Binder substitutions against an N-acetyltransferase

The target is 2,3,4,5-tetrahydropyridine-2,6-dicarboxylate N-acetyltransferase from the Patescibacteria group.

Target sequence: MGTRFYHPSGIQIGDGTIIGEYATLDGRGRLTIGNHVDMASQVMLYTSEHDLGDAHFSPIIAPVTIEDYVFIGPRSIILPGVTIGKGAIVAAGAVVTKDVPTMTIVGGVPAKEIGKRAGDIGYRLGRAALFR

Starting minibinder sequence: GRNVKVNVFIEELPDKIQVVIAVKNDDVLASDLFKWLEAAFRKHFGKYKLELSYEGNYIFITVFYDPEKDDADELTEKIAEVVEEVIEEFEKA

A model of the two together, with the target as the first chain:
Amino acid sequence: MGTRFYHPSGIQIGDGTIIGEYATLDGRGRLTIGNHVDMASQVMLYTSEHDLGDAHFSPIIAPVTIEDYVFIGPRSIILPGVTIGKGAIVAAGAVVTKDVPTMTIVGGVPAKEIGKRAGDIGYRLGRAALFR
Amino acid sequence: GRNVKVNVFIEELPDKIQVVIAVKNDDVLASDLFKWLEAAFRKHFGKYKLELSYEGNYIFITVFYDPEKDDADELTEKIAEVVEEVIEEFEKA
């Protein structure tokens, strides 16, 4: 697995959720992951920042919420304070700095809307083809 | 001088290092700090492919490296040093 945890008591993970290998789960600012979330490998969920030095860096501690049925593609980074809405899809390699609405597909650096999830059937068929 | 406050994320990925810098000051524009960072990254890491941009109060820098040739841990540490150095010099200006 190789998954890294910061402050595990601040992490809640719902039923049916799958977390890929080498994830970073940061509970320092409260991390709530819902039911049936599918996280690919090397997904990084930060509720706090890494310090590089005291004089120039202000700490952020803010919650991250991943709602039910979200898919998060490999190597994505979710920054403190972000809510990923129910059924949303985060494309591989995205850096998410803002909330993602329900059933919305985001991608890129920074992540921006690139589409909408077309119901459960469309979601399953489209994403399965991309990750196989 | 000026008092610069930032949040910095530096993440080592299999073939790239992703830097994200959030400028927290009301009186410091990300675009201004970005100019200093871009110059420094092109100077120190010009042998690597670089993608640099800013949007709102965020600065995004990607340094692409070859995992078979480059020491990712050393590169990450040098990137952190350059970011800190740039911020210190920006404050003095």
């Amino acid at each position: 697995m190789g998954t890294r945890f910061y402050h595990p008591s601040g992490i809640q993970i719902g039923d049916g959720t799958i977390i890929g290998e080498y994830a970073t789960l940061d509970g320092r600012g409260r991390l709530t992951i819902g039911n049936h979330v599918d996280m690919a490998s090397q997904v990084m969920l930060y509720t706090s920042e890494h310090d590089l030095g005291d004089a120039h860096f202000s700490p952020i501690i803010a919650p991250v919420t991943i709602e039910d049925y979200v898919f998060i593609g490999p190597r994505s980074i979710i920054l403190p304070g972000v809510t990923i809405g129910k059924g949303a899809i985060v494309a591989a390699g995205a850096v998410v700095t803002k909330d993602v609405p329900t059933m919305t597909i985001v991608g890129g650096v920074p992540a921006k809307e690139i589409g909408k999830r077309a119901g459960d059937i469309g979601y399953r068929l489209g994403r399965a083809a991309l990750f196989r | 001088g000026r008092n610069v406050k930032v949040n910095v994320f530096i993440e080592e990925l299999p073939d790239k290092i992703q830097v994200v810098i959030a400028v927290k000051n009301d009186d410091v524009l990300a675009s201004d700090l970005f100019k200093w960072l871009e110059a420094a990254f092109r100077k120190h890491f010009g042998k690597y492919k670089l993608e640099l941009s800013y949007e709102g109060n965020y600065i995004f820098i990607t340094v692409f490296y070859d995992p078979e040739k480059d020491d990712a841990d050393e590169l990450t540490e040098k990137i952190a040093e350059v970011v800190e150095e740039v911020i210190e010099e920006f404050e003095k200006a």

All structures and binding effects here come from computation rather than experiment.

1. Changing the binder's Val8 to Leu, Glu11 to Phe and Leu13 to Phe raises predicted affinity. The starting design has no reliable binding pose, but these first-strand residues now settle against the target: Leu8 on its Leu52 and Phe57, Phe11 on its Met44, Tyr46, Ile77 and Leu79, and Phe13 on its Met44, Arg75 and Ile77. Larger nonpolar side chains probably suit this mostly hydrophobic surface, though the credit cannot be divided. This mutant becomes the baseline.

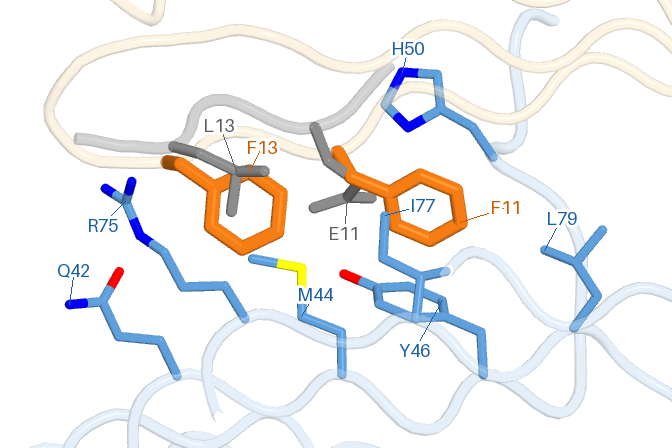
Glu11 to Phe and Leu13 to Phe, with old side chains gray, new ones orange, and target residues including Met44, Tyr46 and Ile77 blue. In every panel, a dashed line is a polar contact in that particular model; some don't hold up in repeat predictions, and the text doesn't count them.

2. With Val4 to Gln, predicted affinity falls. This binder loop residue only grazes target His56, so its contacts do not explain why the mutant loses its defined pose.

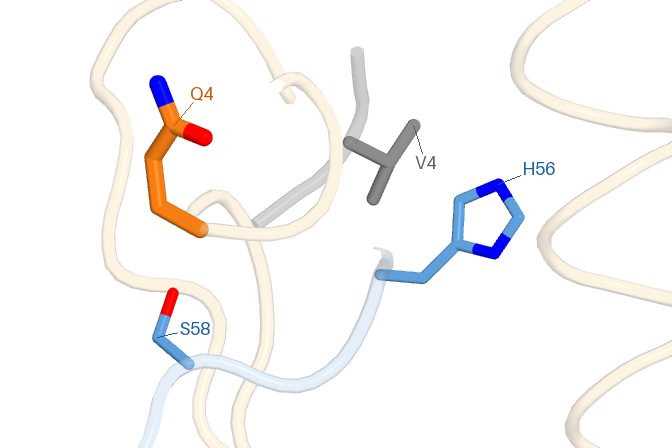
Val4 to Gln, overlaid on the earlier pose, near target His56 and Ser58.

3. Phe13 to Met is predicted to bind worse. The model no longer places the binder reliably, suggesting that a flexible chain cannot replace the flat ring against target Met44, Arg75 and Ile77.

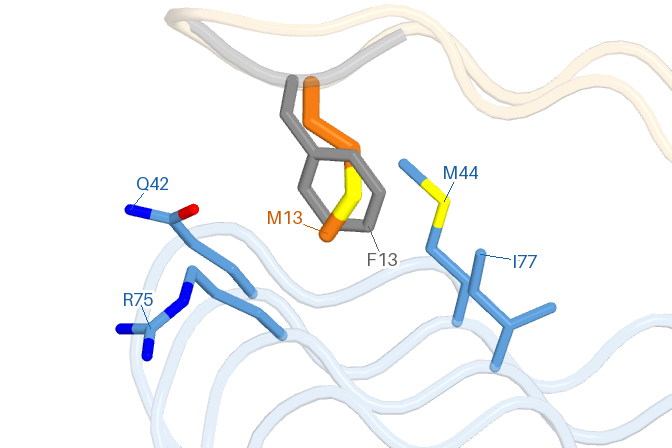
Phe13 to Met beside target Met44, Arg75 and Ile77.

4. Together, Leu8 to Val, Phe13 to Leu and Glu84 to Lys decrease predicted affinity. Val8 makes backbone hydrogen bonds to target Glu49 and His50 but loses target Phe57, while Leu13 retains only target Met44. On the binder's second helix, Lys84 forms a salt bridge with target Asp54 and touches target Phe57. The lost strand packing seems to outweigh these gains.

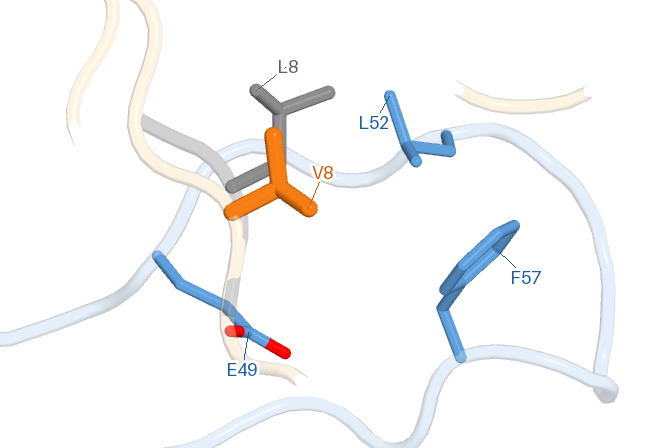
Leu8 to Val among target Glu49, Leu52 and Phe57.

5. A mutant combining Val6 to Tyr, Asn7 to Tyr and Tyr58 to Leu is far less likely to bind, by the model. In the baseline, Val6 pairs its backbone with target His56 and Ser58, Asn7 hydrogen-bonds to target Glu49 and Ser58, and Tyr58 rests on target Thr97. No dependable pose remains. Bulky rings might disrupt the backbone pairing, but any of the substitutions could be responsible.

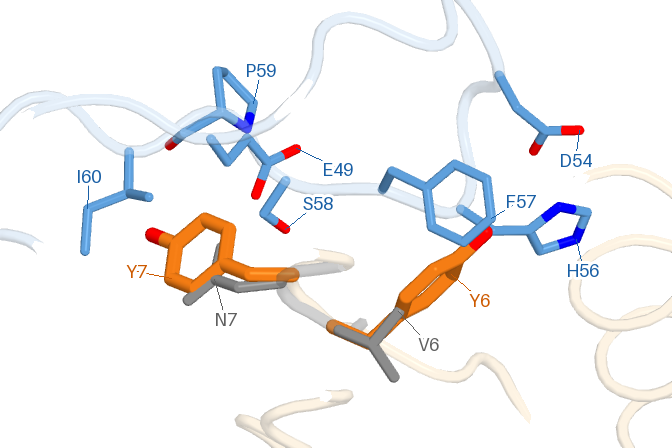
Val6 to Tyr and Asn7 to Tyr, overlaid on the earlier pose, near target Glu49, His56, Phe57 and Ser58.

6. Predicted affinity falls sharply with Phe13 to Asn. The binder's placement becomes uncertain, plausibly because a small polar amide covers target Met44 and Ile77 even less well than methionine does.

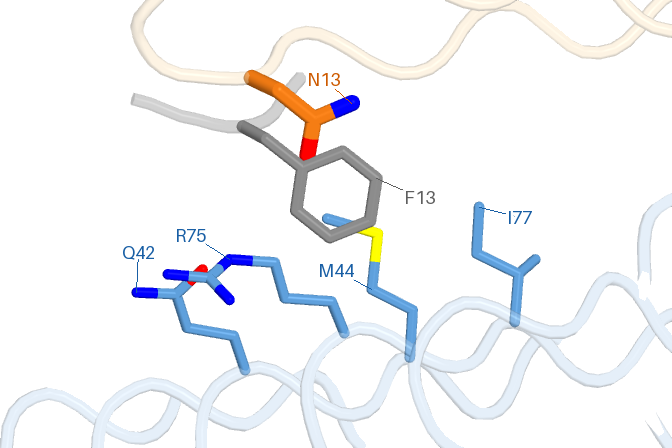
Phe13 to Asn beside target Met44, Arg75 and Ile77.

7. Leu8 to Arg, Glu55 to Tyr and Phe60 to Val are jointly predicted to be very harmful. They remove the leucine lying against target Leu52 and Phe57, the acid paired with target Lys112, and the ring covering target Thr97, Val109 and Pro110. The mutant finds no clear pose, and the separate costs are unknown.

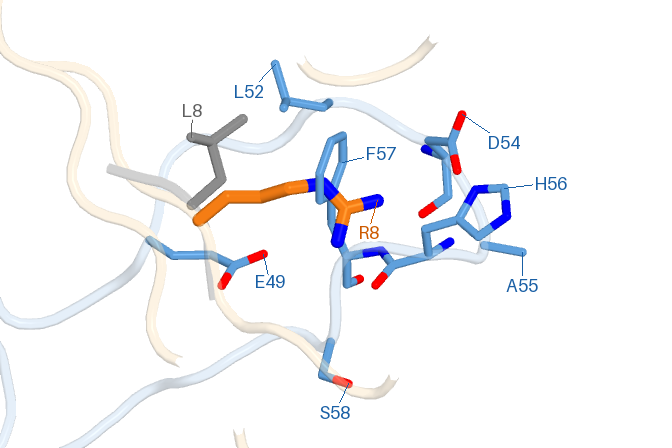
Leu8 to Arg, overlaid on the earlier pose, near target Leu52, Asp54 and Phe57.

8. Phe9 to Ile greatly decreases predicted affinity. From the binder's first strand, the ring reaches target Glu49, Ile60, Leu79 and Pro80. Isoleucine is also hydrophobic yet yields no trustworthy pose, so reach and shape probably matter here.

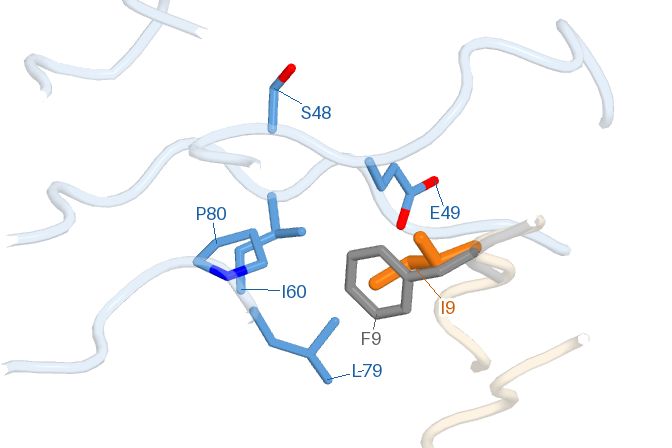
Phe9 to Ile, overlaid on the earlier pose, among target Glu49, Ile60, Leu79 and Pro80.

9. With Phe9 to Val, Phe13 to Arg and Asp15 to Ser, the mutant is predicted to bind far worse. It gives up both rings and the salt bridge from binder loop residue Asp15 to target Arg75, and its pose is unresolved. That arginine might also repel the binder's new Arg13.

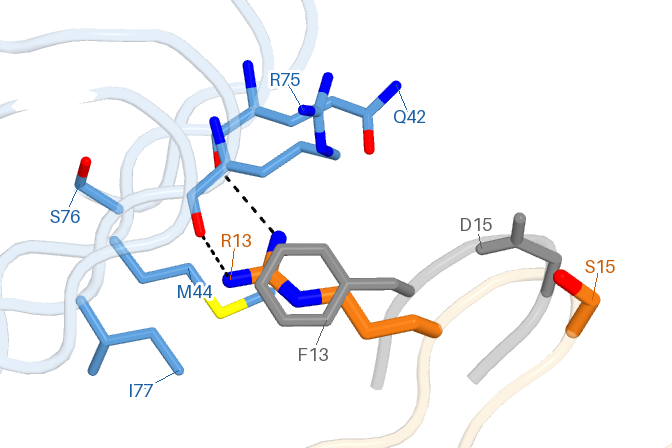
Phe13 to Arg and Asp15 to Ser near target Met44, Arg75 and Ile77.

10. Predicted affinity rises sharply with Glu55 to Asp. On the binder's third strand, either acid lies against target Pro110 and forms a salt bridge with target Lys112. Elsewhere, binder Lys16 no longer holds its positive charge near target Arg75. The shorter acid may make its bridge with less loss of flexibility, but the contacts do not fully explain so large a gain. Asp55 joins the baseline.

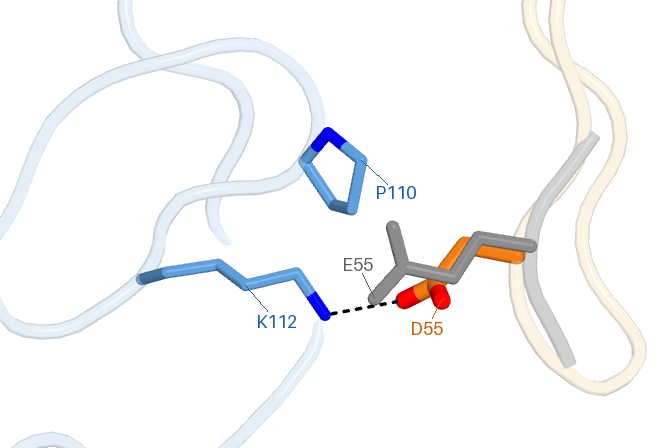
Glu55 to Asp beside target Pro110 and Lys112.

11. Asn7 to Leu, Phe13 to Met and Gln18 to Met make binding much less likely, by the model. Leucine cannot reproduce Asn7's side-chain hydrogen bond to the backbone of target Ser58, and Gln18, on the binder's second strand, normally meets target Ile77 and Val95. No reliable pose emerges. Met13 is already unfavorable alone, and the other substitutions may add to the damage.

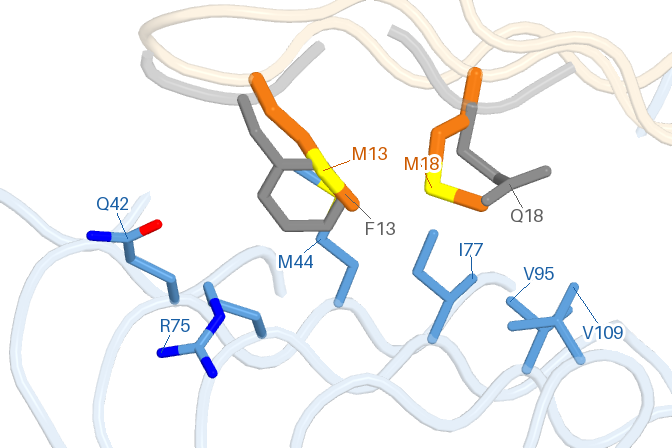
Phe13 to Met and Gln18 to Met near target Met44, Ile77 and Val95.

12. Tyr58 to Leu, on its own, is predicted to be very harmful. Without this fourth-strand ring against target Thr97, the binder has no settled position. A modest-looking contact can evidently matter, and this substitution may account for much of the loss in mutant 5.

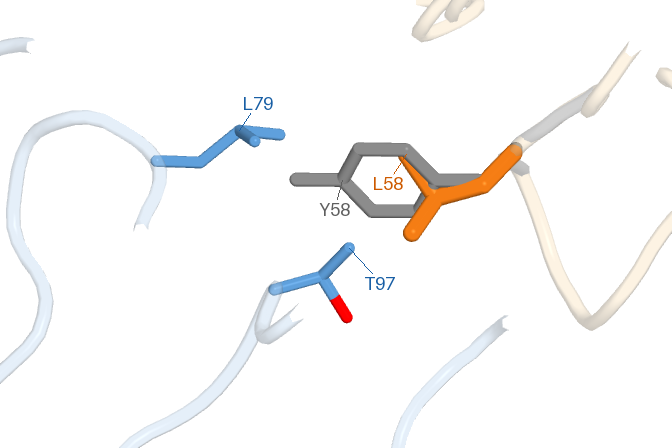
Tyr58 to Leu, overlaid on the earlier pose, near target Leu79 and Thr97.

13. Lys16 to Tyr increases predicted affinity. The lysine on the binder's second strand merely brushes target Arg75, whereas tyrosine lies against it. A neutral aromatic ring is probably a better neighbor for arginine than another positive charge. Binder Glu88 also ceases to sit near the like charge of target Asp54. Tyr16 is carried forward.

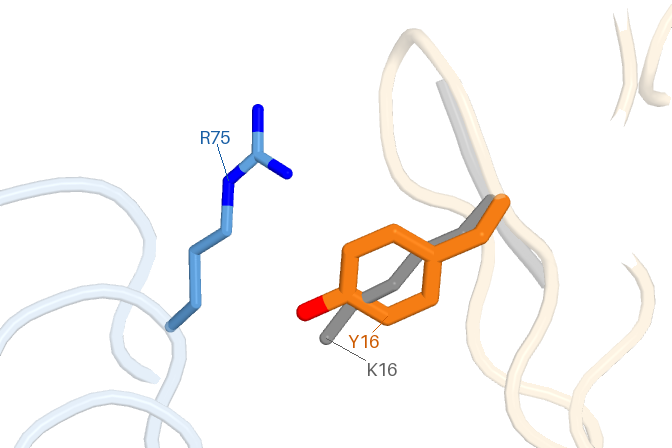
Lys16 to Tyr beside target Arg75.

14. A mutant with Ile10 to Lys, Glu12 to Lys and Glu84 to Lys is predicted to bind better. Before and after, binder position 10 has no lasting target contact and position 12 only skims target Met44. Lys84 turns a repulsion with target Asp54 into a salt bridge, the likeliest benefit, although it is never tested alone. Binder Lys5 gains a hydrogen bond to the backbone of target Ala55, while binder Glu88 again approaches target Asp54. All three lysines enter the baseline.

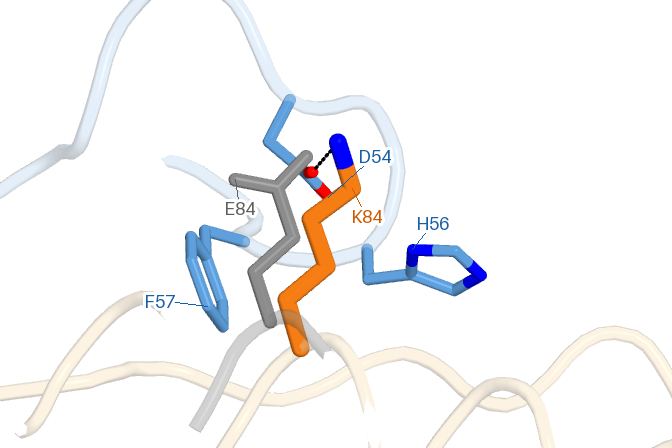
Glu84 to Lys near target Asp54, His56 and Phe57.

15. With Phe13 to Trp, predicted affinity decreases. Tryptophan keeps phenylalanine's partners and adds target Gln42. Binder Val20 now meets target Leu79 and binder Asp55 gains a salt bridge to target Lys98, but binder Gln18 loses target Ile77. The larger ring may disturb the neighboring fit, and extra contacts do not guarantee a better prediction.

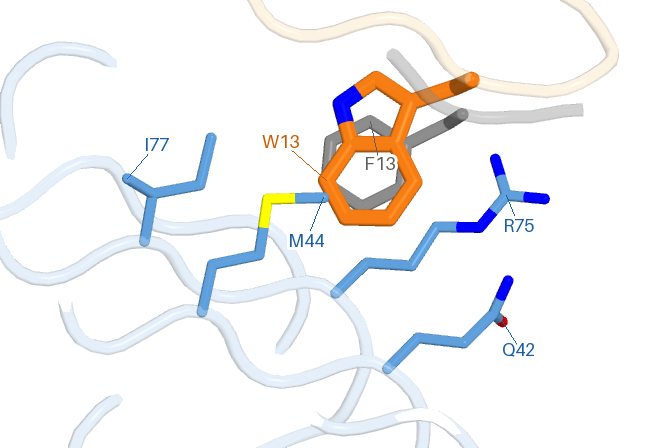
Phe13 to Trp among target Gln42, Met44, Arg75 and Ile77.

16. Phe13 to Ile, Val20 to Ile and Glu88 to His together bring a steep fall in predicted affinity. Ile20 fits more closely against target Leu79 and Val95, but Ile13 retains only target Arg75, and His88 loses the glutamate's contact with target His56. Binder Tyr16 also leaves target Arg75, and binder Lys84 loses its bridge to target Asp54. These losses appear to overwhelm the added packing.

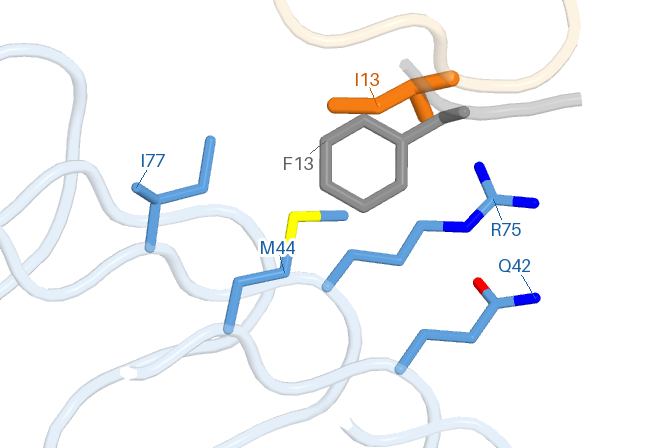
Phe13 to Ile beside target Met44, Arg75 and Ile77.

17. Val4 to Ser is predicted to be harmful. Where valine lightly touches target His56, serine makes a backbone hydrogen bond to target Ser58. However, binder Lys5 and Val6 lose their hydrogen bonds to the target backbone at Ala55 and His56, respectively. That exchange seems unfavorable, even though binder Glu88 is no longer near target Asp54.

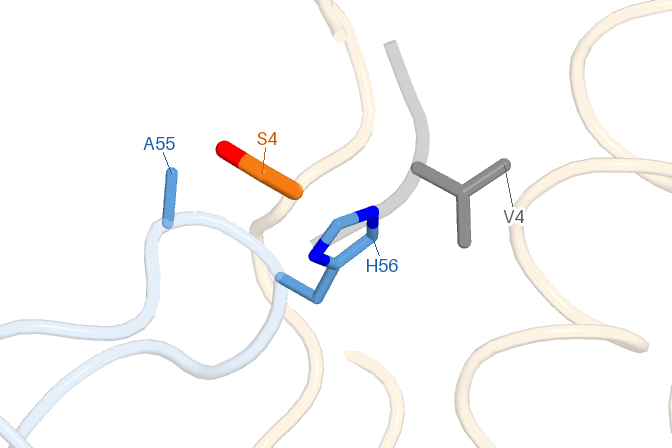
Val4 to Ser near target Ala55 and His56.

The best design overall is mutant 14, which has a confidently modelled interface and is predicted to bind far better than the start. It carries Val8 to Leu, Ile10 to Lys, Glu11 to Phe, Glu12 to Lys, Leu13 to Phe, Lys16 to Tyr, Glu55 to Asp and Glu84 to Lys.

Final sequence: GRNVKVNLFKFKFPDYIQVVIAVKNDDVLASDLFKWLEAAFRKHFGKYKLELSYDGNYIFITVFYDPEKDDADELTEKIAEVVKEVIEEFEKA

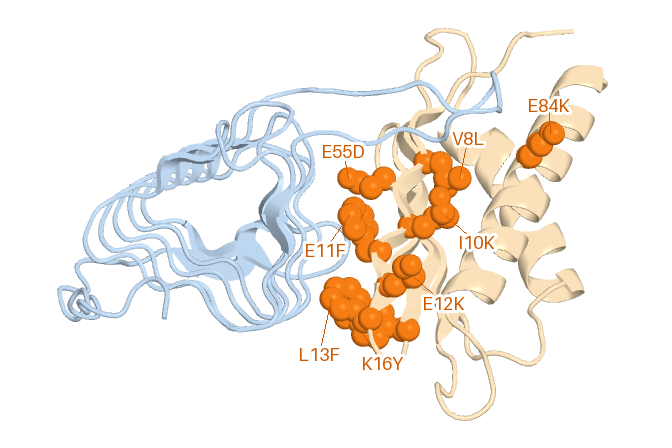
The final complex, with the target pale blue, the binder pale orange and side chains that differ from the start as orange spheres.

Against this target, the predictions favor a binder strand that pairs with the backbone of target His56 and Ser58 through Val6, then lays Leu8, Phe9, Phe11 and Phe13 across a largely hydrophobic surface. Binder position 13 is particular: phenylalanine outperforms methionine, asparagine and the larger tryptophan in single substitutions. Aromatic rings are also favored at binder position 16, against target Arg75, and position 58, against target Thr97. Binder Phe60 covers the adjoining patch, though its role is not isolated.

Around this core, the predictions favor complementary charges: binder Asp55, rather than glutamate, facing target Lys112 and, less certainly, binder Asp15 facing target Arg75 and binder Lys84 facing target Asp54. They argue against trading the binder's rings at 9, 13 or 58 for aliphatic side chains, and against polar replacements for its Val4, however peripheral that residue looks.